# Minibinder replacements against a Pedobacter antarcticus HMA domain-containing protein

Target, the HMA domain-containing protein: MAPLENIETLSLPVLGMTCAACAGSVESIIGSQPGVNKAEVNYATQSVKILFRPDQVQPTTFQKAVQSIGYDLILDTESGKEKQSP

Starting minibinder: SVSLDDVRTLLNAMPGMLRDIERFIREVKSMPSRRKIRELRGSLRAIRRILRKLERYDRELDSPRIKRYIRELRRIIRRLERMLREEEAASN

Predicted complex (target, then binder):
């Protein structure tokens, strides 16, 4: 069930990232949340990879944070969490 | 009406955002002119949005920490505006 460290990884689409500085803002607003180990934007795929402790923070917190600076984070990805094509 | 959670979230992210902006400034200098103009315009729009949020928060909170970030962002905006003007002039 939960690993000893209880770390989860999500890769989620981000909407509205139209410049490199925008990608950095998304990384920073997510990565500064308590419980987040790392947030890394892939600008080519328009997505962010998040390593976090699910007992400390929930994906809805990431969505709210990203929305607060003018972008969107899509949480309802049922099957498309691994898009290989840039 | 200002959400303190939203304020805390933005303030905690500011050091990383500032580091990323400085990295962006270094990287944008080597971009081809048309891309450089597009990236500078996009970055200005994004940074101005953050500045306006900080200004709204400061009107309600009157916070020295927020004021310091406002000053830093204004300085960055002036620098990016100069870079954009110079690039637009040179692209003719």
């Amino acid at each position: 069930m939960a690993p000893l460290e209880n770390i989860e990884t999500l890769s989620l689409p981000v909407l509205g990232m139209t410049c490199a500085a925008c990608a950095g803002s998304v990384e920073s607003i997510i990565g500064s949340q308590p419980g987040v180990n790392k947030a890394e934007v892939n600008y080519a795929t328009q997505s962010v990879k998040i390593l976090f402790r699910p007992d400390q923070v929930q994906p809805t917190t990431f969505q709210k944070a990203v929305q607060s600076i003018g972008y969107d984070l899509i949480l309802d990805t049922e099957s498309g969490k691994e898009k290989q094509s840039p | 009406s200002v959400s303190l959670d939203d304020v805390r979230t933005l303030l905690n992210a500011m050091p990383g955002m500032l580091r990323d902006i400085e990295r962006f400034i270094r990287e944008v200098k080597s971009m081809p002119s048309r891309r450089k103009i597009r990236e500078l315009r996009g970055s200005l729009r994004a940074i101005r949005r953050i500045l306006r949020k900080l200004e709204r928060y400061d009107r309600e909170l009157d916070s020295p920490r927020i004021k310091r970030y406002i000053r830093e962002l204004r300085r960055i905006i002036r620098r990016l505006e100069r870079m954009l003007r110079e690039e637009e002039a040179a692209s003719n």

All structures and binding effects were computed, not measured.

## Trial 1: Ala46Glu

Binder Ala46, in helix 2, grazed target Cys22 and Tyr71. Introduced into the binder, Ala46Glu gave a severely compromised predicted affinity. No reliable pose emerged, perhaps because a longer, charged side chain fitted poorly here. The starting design remained the baseline.

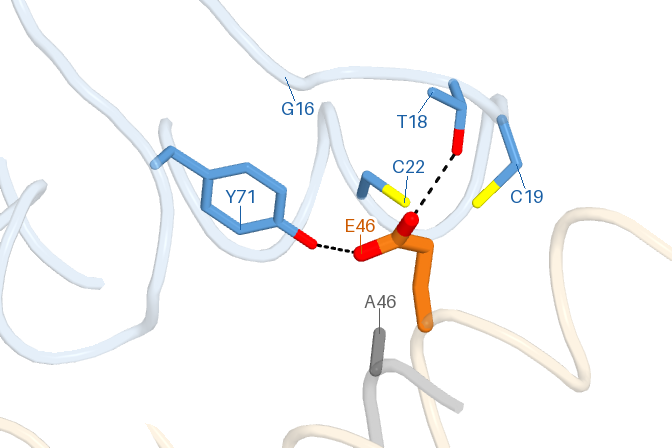
Ala46Glu, old side chain gray and new orange, with target Gly16, Thr18, Cys19, Cys22 and Tyr71 in blue. Dashes in these pictures mark polar contacts in a single prediction; some don't hold up in repeat predictions, and the text doesn't count them.

## Trial 2: Ser3Asp + Asn12Ala + Lys53Ile + Ser91Asn

Binder Ser3 (loop) and Ser91 (helix 3) had no stable target contacts, and Asn12 (helix 1) brushed target Ser32. Lys53 (helix 2) lay against target Ser68 and hydrogen-bonded to its backbone. Predicted binding by the variant far surpassed the baseline's, and it became the new baseline.

Asp3 formed a salt bridge with target Lys64, and Ile53 packed on target Ile69, while contacts at 12 and 91 were unchanged. Binder Arg49 also gained a hydrogen bond to target Gly70's backbone. Charge pairing and hydrophobic packing plausibly helped, but their shares could not be separated.

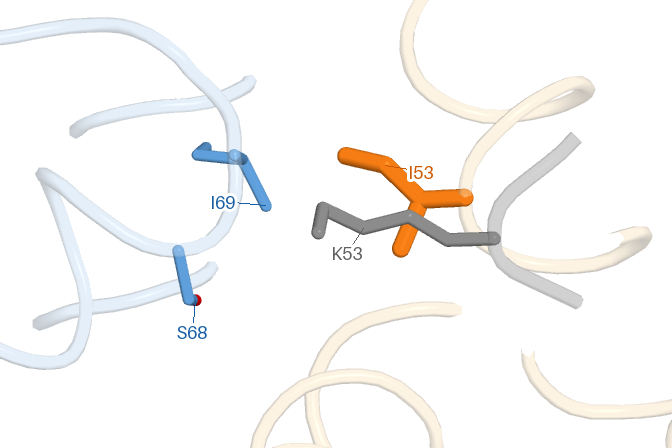
Lys53Ile with target Ser68 and Ile69.

## Trial 3: Ala12Arg + Ala13Tyr + Met17Asn + Ala46Tyr

In binder helix 1, Ala12 skimmed target Ser32, Ala13 contacted Ser28 and Ile29, and Met17 covered Ser25, Ser28 and Ile29. Binder Ala46 rested on target Cys22. The variant was predicted to engage the target far less tightly than the baseline. Its placement was uncertain; crowding by the tyrosines or loss of methionine packing could have contributed.

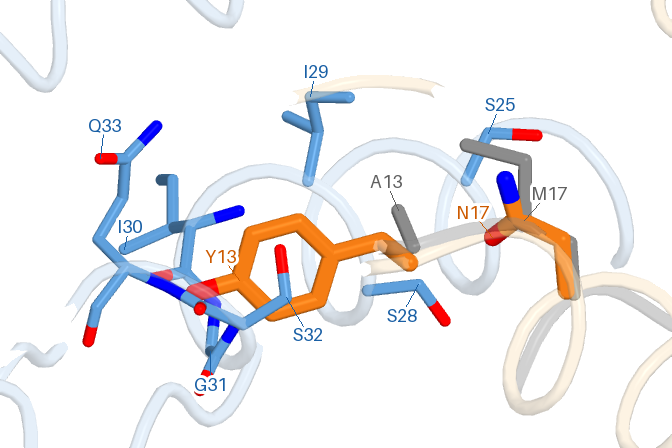
Ala13Tyr + Met17Asn overlaid on the baseline pose, with target Ser25 and Ser28 through Gln33.

## Trial 4: Ala46Glu

This replacement recurred on the current baseline, where Ala46 packed against target Cys22. The computed verdict was unfavorable. Glu46 contacted target Cys22 and Tyr71 and hydrogen-bonded to the latter, but that bond may not have repaid the cost of partly burying a carboxylate.

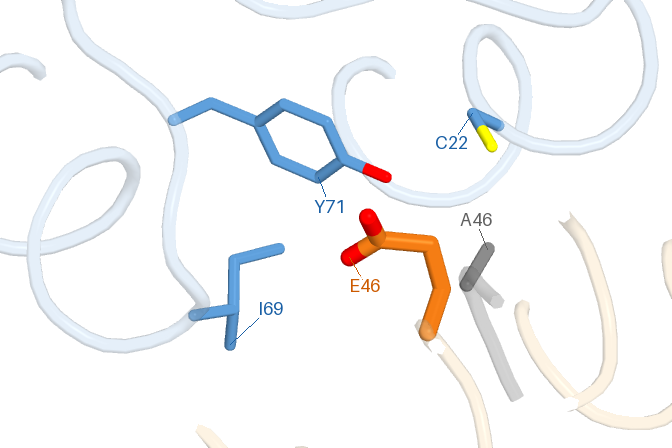
Ala46Glu with target Cys22, Ile69 and Tyr71.

## Trial 5: Asp3Asn + Leu10Ile + Glu39Ser + Arg45Phe

Binder Asp3 paired with target Lys64, and Leu10 (helix 1) packed on target Ile29. In helix 2, Glu39 and Arg45 grazed target Ala20 and Thr18, respectively. Together, the replacements sharply reduced predicted affinity and left no dependable pose. Neutralizing Asp3 was one possible cause.

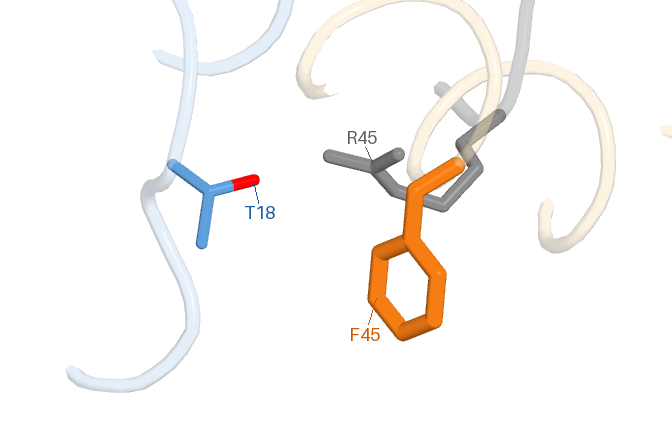
Arg45Phe with target Thr18.

## Trial 6: Arg49Met

Binder Arg49, in helix 2, lay against target Gly70 and Tyr71 and hydrogen-bonded to the Gly70 backbone. Modelled binding by Arg49Met trailed far behind the baseline's. Met49 kept only the Gly70 packing, and binder Ala46 lost target Cys22. This target loop appeared to need a hydrogen-bond donor, which methionine's side chain lacks.

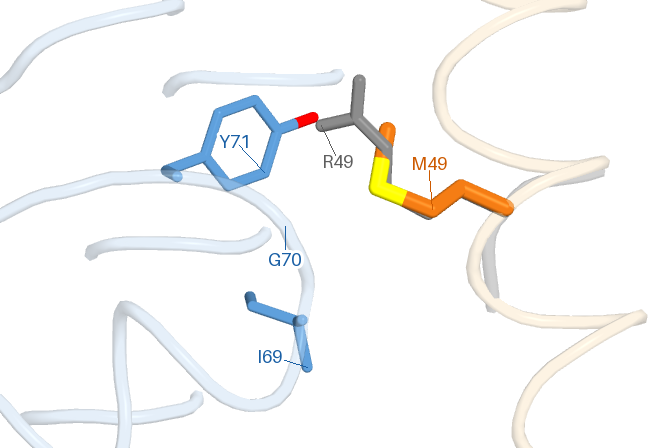
Arg49Met with target Ile69, Gly70 and Tyr71.

## Trial 7: Asp3Asn

Binder Asp3, salt-bridged to target Lys64, was now replaced alone. The binder bearing Asp3Asn was predicted to hold the target much less tightly than the baseline. Asn3 found no stable contact, and binder Asp6 also lost its salt bridge to Lys64. Since asparagine nearly matches aspartate in shape, the charge probably mattered.

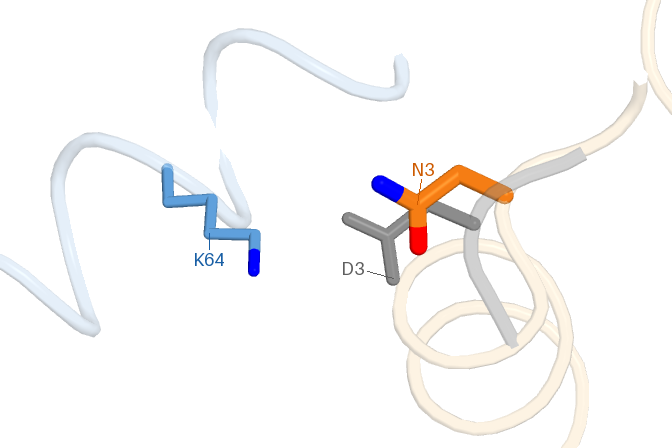
Asp3Asn with target Lys64.

## Trial 8: Asp3Trp

An aromatic side chain replaced binder Asp3, the partner of target Lys64. The predicted verdict was strongly unfavorable. Trp3 made no lasting contact, and binder Asp6 lost its packing on target Ser68, although Arg49 gained a hydrogen bond to target Ile69's backbone. Bulk apparently could not substitute for the ion pair.

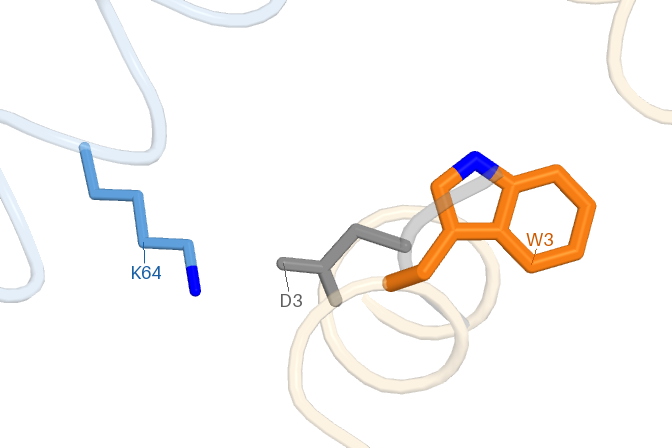
Asp3Trp with target Lys64.

## Trial 9: Asp3Lys + Ala12Phe + Ile50Met + Ile53Thr

Binder Asp3 paired with target Lys64, Ala12 brushed Ser32, and Ile50 and Ile53, both in helix 2, packed on target Ile69. The combination gave a greatly weakened predicted affinity. No convincing pose resulted. Repulsion between Lys3 and target Lys64 and poorer coverage of Ile69 were both plausible reasons.

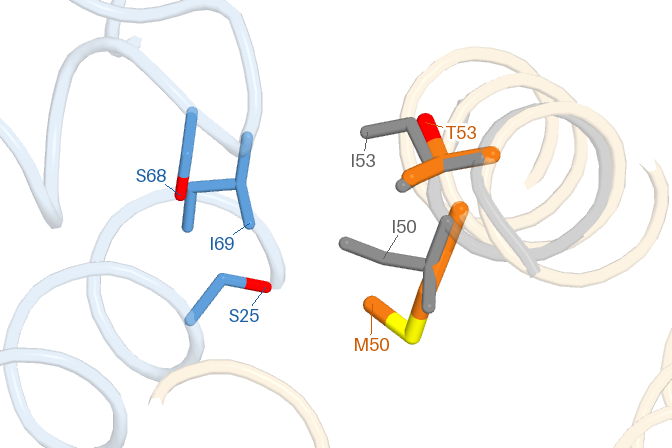
Ile50Met + Ile53Thr overlaid on the baseline pose, with target Ser25, Ser68 and Ile69.

## Trial 10: Phe24Arg

Binder Phe24, in helix 1, had touched target Ala21 in the starting design but had no stable contact in the baseline. Predicted binding by Phe24Arg greatly exceeded the baseline's, and this variant became the new baseline. Arg24 packed on target Ala20 and Ala21. No salt bridge appeared, so the gain may have come from its long side chain lying across these small helical residues.

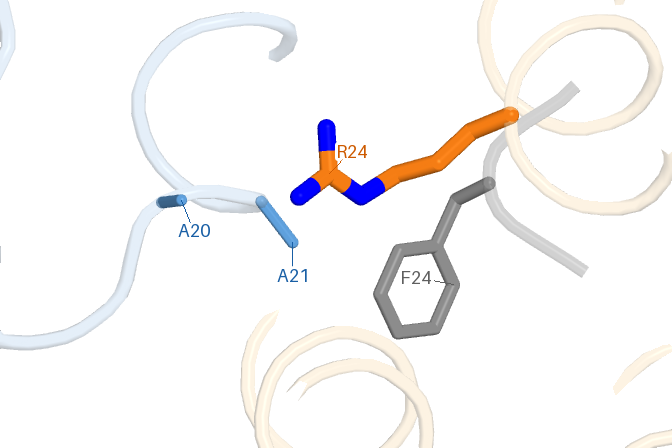
Phe24Arg with target Ala20 and Ala21.

## Trial 11: Asp3Glu

Binder Asp3 still formed its salt bridge with target Lys64. The binder bearing Asp3Glu was expected to engage the target less tightly than the baseline. Glu3 retained the charge but made no steady contact, suggesting that the extra methylene misplaced the carboxylate.

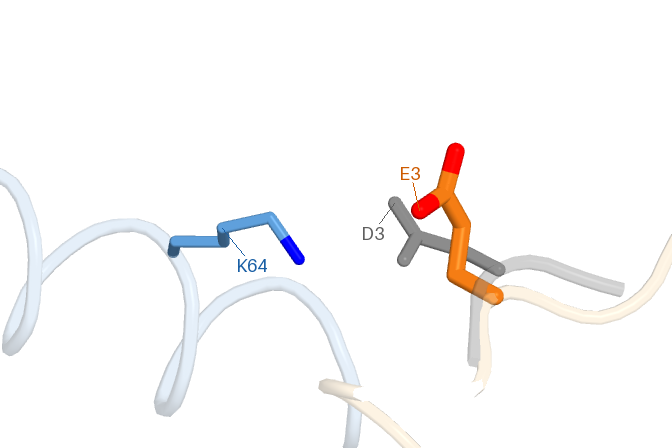
Asp3Glu with target Lys64.

## Trial 12: Asp3Val + Ala12Met + Glu39Asn + Arg49Glu

Binder Asp3 paired with target Lys64, while Ala12 and Glu39 skimmed target Ser32 and Ala20, respectively. Arg49 hydrogen-bonded to target Gly70's backbone and to Tyr71, on which it also packed. The computed verdict was heavily unfavorable, with no trustworthy pose. Losing the polar anchors at 3 and 49 was a likely contributor.

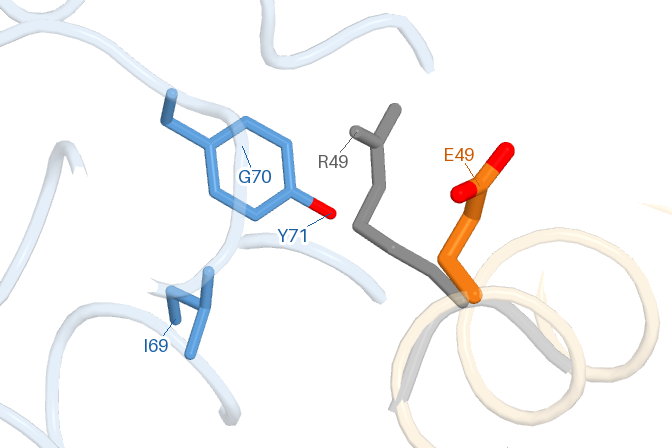
Arg49Glu overlaid on the baseline pose, with target Ile69, Gly70 and Tyr71.

## Trial 13: Ala46Phe

Binder Ala46 sat against target Ala21 and Cys22. Introducing Ala46Phe markedly compromised predicted affinity. Phe46 contacted target Ser25 instead, while binder Met17 lost target Ser28 and Arg49 lost its bond to Gly70. The ring seemed too large for the space, disturbing contacts on both binder helices.

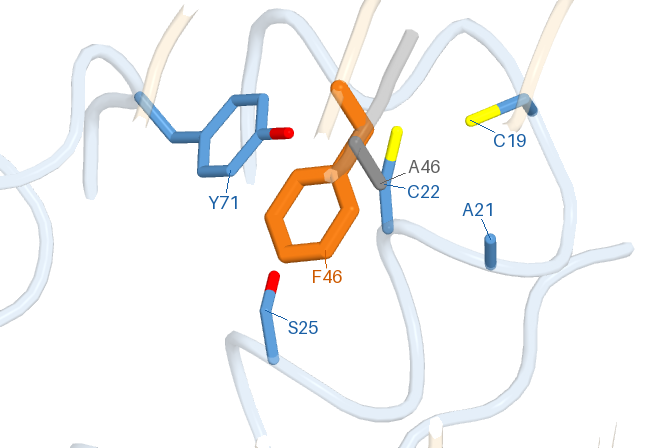
Ala46Phe with target Cys19, Ala21, Cys22, Ser25 and Tyr71.

## Trial 14: Arg24His

Binder Arg24 lay across target Ala20 and Ala21. Modelled binding by Arg24His fell below the baseline's. His24 only grazed those alanines, probably for lack of reach, and a new hydrogen bond between binder Thr9 and target Gln33 did not compensate.

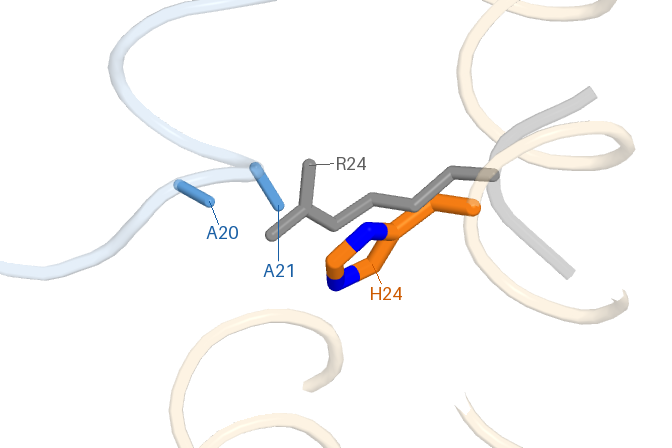
Arg24His with target Ala20 and Ala21.

## Trial 15: Ala13Ser + Asp20Ser + Arg49Glu + Tyr57Ile

Binder Ala13 packed on target Ile29, Asp20 (helix 1) hydrogen-bonded to Ser28, Arg49 held Gly70 and Tyr71, and Tyr57 (helix 2) brushed Ser68. The variant was predicted to bind far less tightly than the baseline and could not be placed reliably. Glutamate could not donate Arg49's hydrogen bonds, though the other replacements may also have mattered.

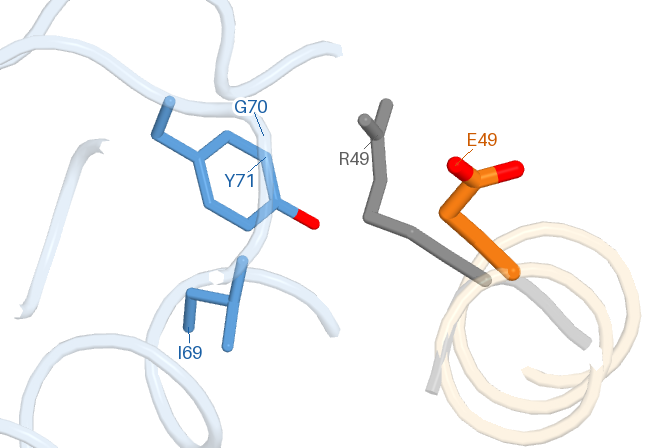
Arg49Glu overlaid on the baseline pose, with target Ile69, Gly70 and Tyr71.

## Trial 16: Ala12Asn + Glu27Asp + Ser43Thr + Ile53Lys

Binder Ala12 and Ser43 (helix 2) lightly touched target Ser32 and Ala21, respectively, and Glu27 (helix 1) had no stable contact. Ile53 packed on target Ile69. The predicted verdict was decidedly unfavorable, and the pose was unresolved. Returning lysine to 53 may have sacrificed hydrophobic packing, but that effect was not isolated.

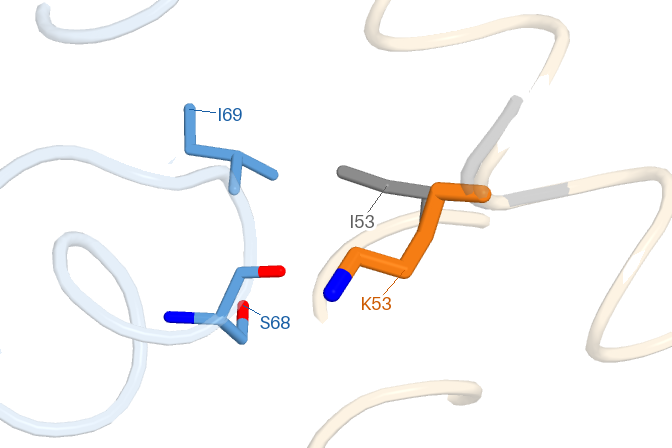
Ile53Lys overlaid on the baseline pose, with target Ser68 and Ile69.

## Trial 17: Arg24Lys

Lysine replaced binder Arg24, which covered target Ala20 and Ala21. Predicted affinity with Arg24Lys was severely compromised. Lys24 made only glancing contact with them, and binder Arg49 lost its hydrogen bond to target Tyr71. Positive charge alone seemed insufficient; arginine's reach and flat guanidinium group may have mattered. The contacts did not clearly explain why lysine fared worse than histidine.

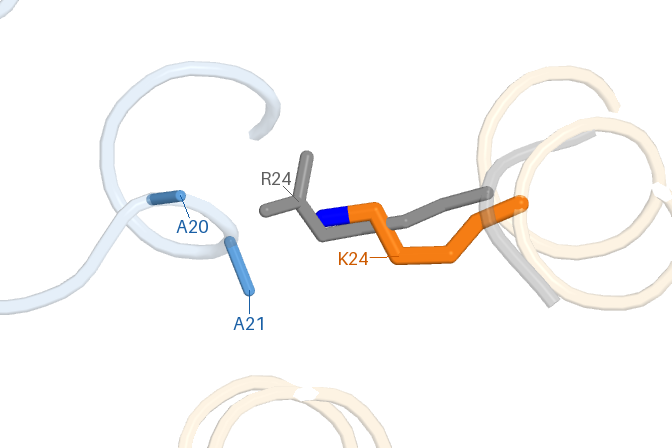
Arg24Lys with target Ala20 and Ala21.

## Trial 18: Ala12Asn + Asp20Ser + Arg24Asp + Ala46Ser

Binder Ala12 grazed target Ser32, Asp20 hydrogen-bonded to Ser28, Arg24 covered Ala20 and Ala21, and Ala46 rested on Ala21 and Cys22. Computed binding by the variant trailed the baseline's.

Asn12 still brushed target Ser32, and Ser20 merely skimmed Gly24. Asp24 hydrogen-bonded to target Ala21's backbone, and Ser46 to Tyr71. These bonds apparently did not offset the lost packing and Ser28 bond.

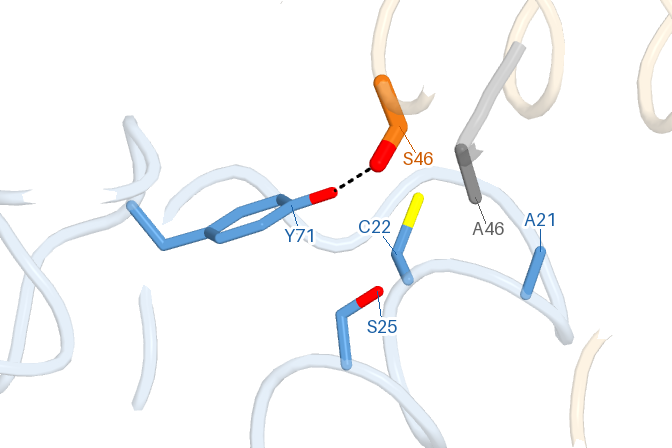
Ala46Ser with target Ala21, Cys22, Ser25 and Tyr71.

## Trial 19: Asp6Asn + Ala12Gly + Arg24Leu + Arg45Tyr

Binder Asp6 (helix 1) paired with target Lys64 and packed on Ser68, while Arg24 covered target Ala20 and Ala21. Ala12 grazed target Ser32, and Arg45 grazed Thr18 and Cys19. The variant was predicted to engage the target much less tightly than the baseline, with no credible pose. The lost Asp6 charge, the shorter residue at 24 or a helix-loosening glycine could each have contributed.

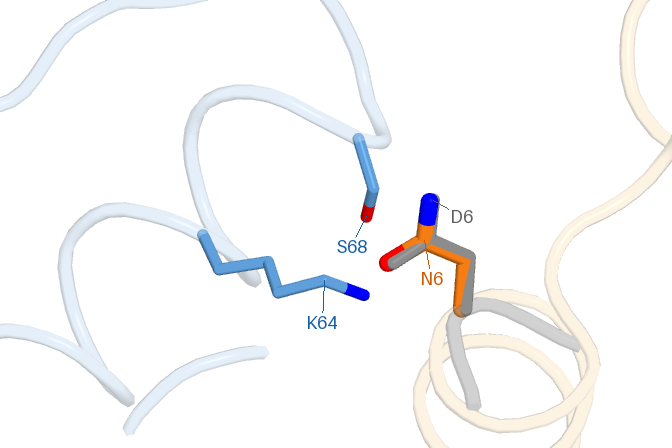
Asp6Asn overlaid on the baseline pose, with target Lys64 and Ser68.

## The resulting design

The best design came from trial 10 and carried Ser3Asp + Asn12Ala + Phe24Arg + Lys53Ile + Ser91Asn. Its predicted binding far exceeded the starting design's, with a confidently modelled interface.

Final sequence: SVDLDDVRTLLAAMPGMLRDIERRIREVKSMPSRRKIRELRGSLRAIRRILRILERYDRELDSPRIKRYIRELRRIIRRLERMLREEEAANN

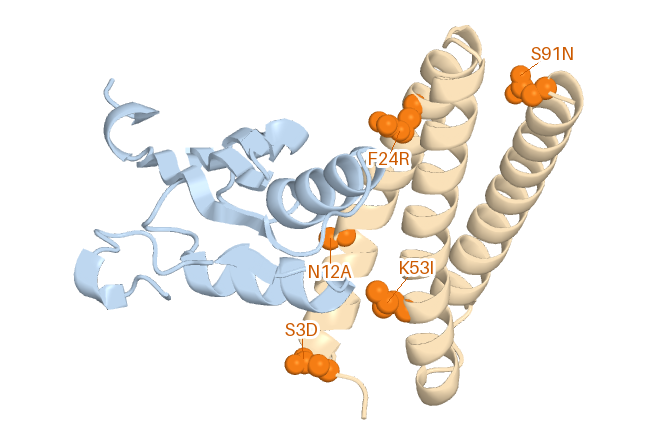
The final complex, target pale blue and binder pale orange, with side chains that differ from the start as orange spheres.

## What the target wants

The predictions favored an acidic pair, binder Asp3 and Asp6, facing target Lys64, with aspartate specifically at 3. They favored arginine at 24, across target Ala20 and Ala21, and at 49, hydrogen-bonded to Gly70 and Tyr71. Position 46 did best as a small alanine against target Ala21 and Cys22.

Between these points, the favored model had largely nonpolar packing: binder Thr9, Leu10, Ala13 and Met17 on target Ile29, and Ile50 and Ile53 on target Ile69. Binder Asp20 added a hydrogen bond to target Ser28. None of these positions was varied alone, so their individual requirements were less certain.

The predictions argued against neutralizing or lengthening Asp3, adding bulk or negative charge at 46, removing the hydrogen-bond donor at 49, and treating lysine or histidine as equivalent to Arg24. A new hydrogen bond did not by itself make a better design.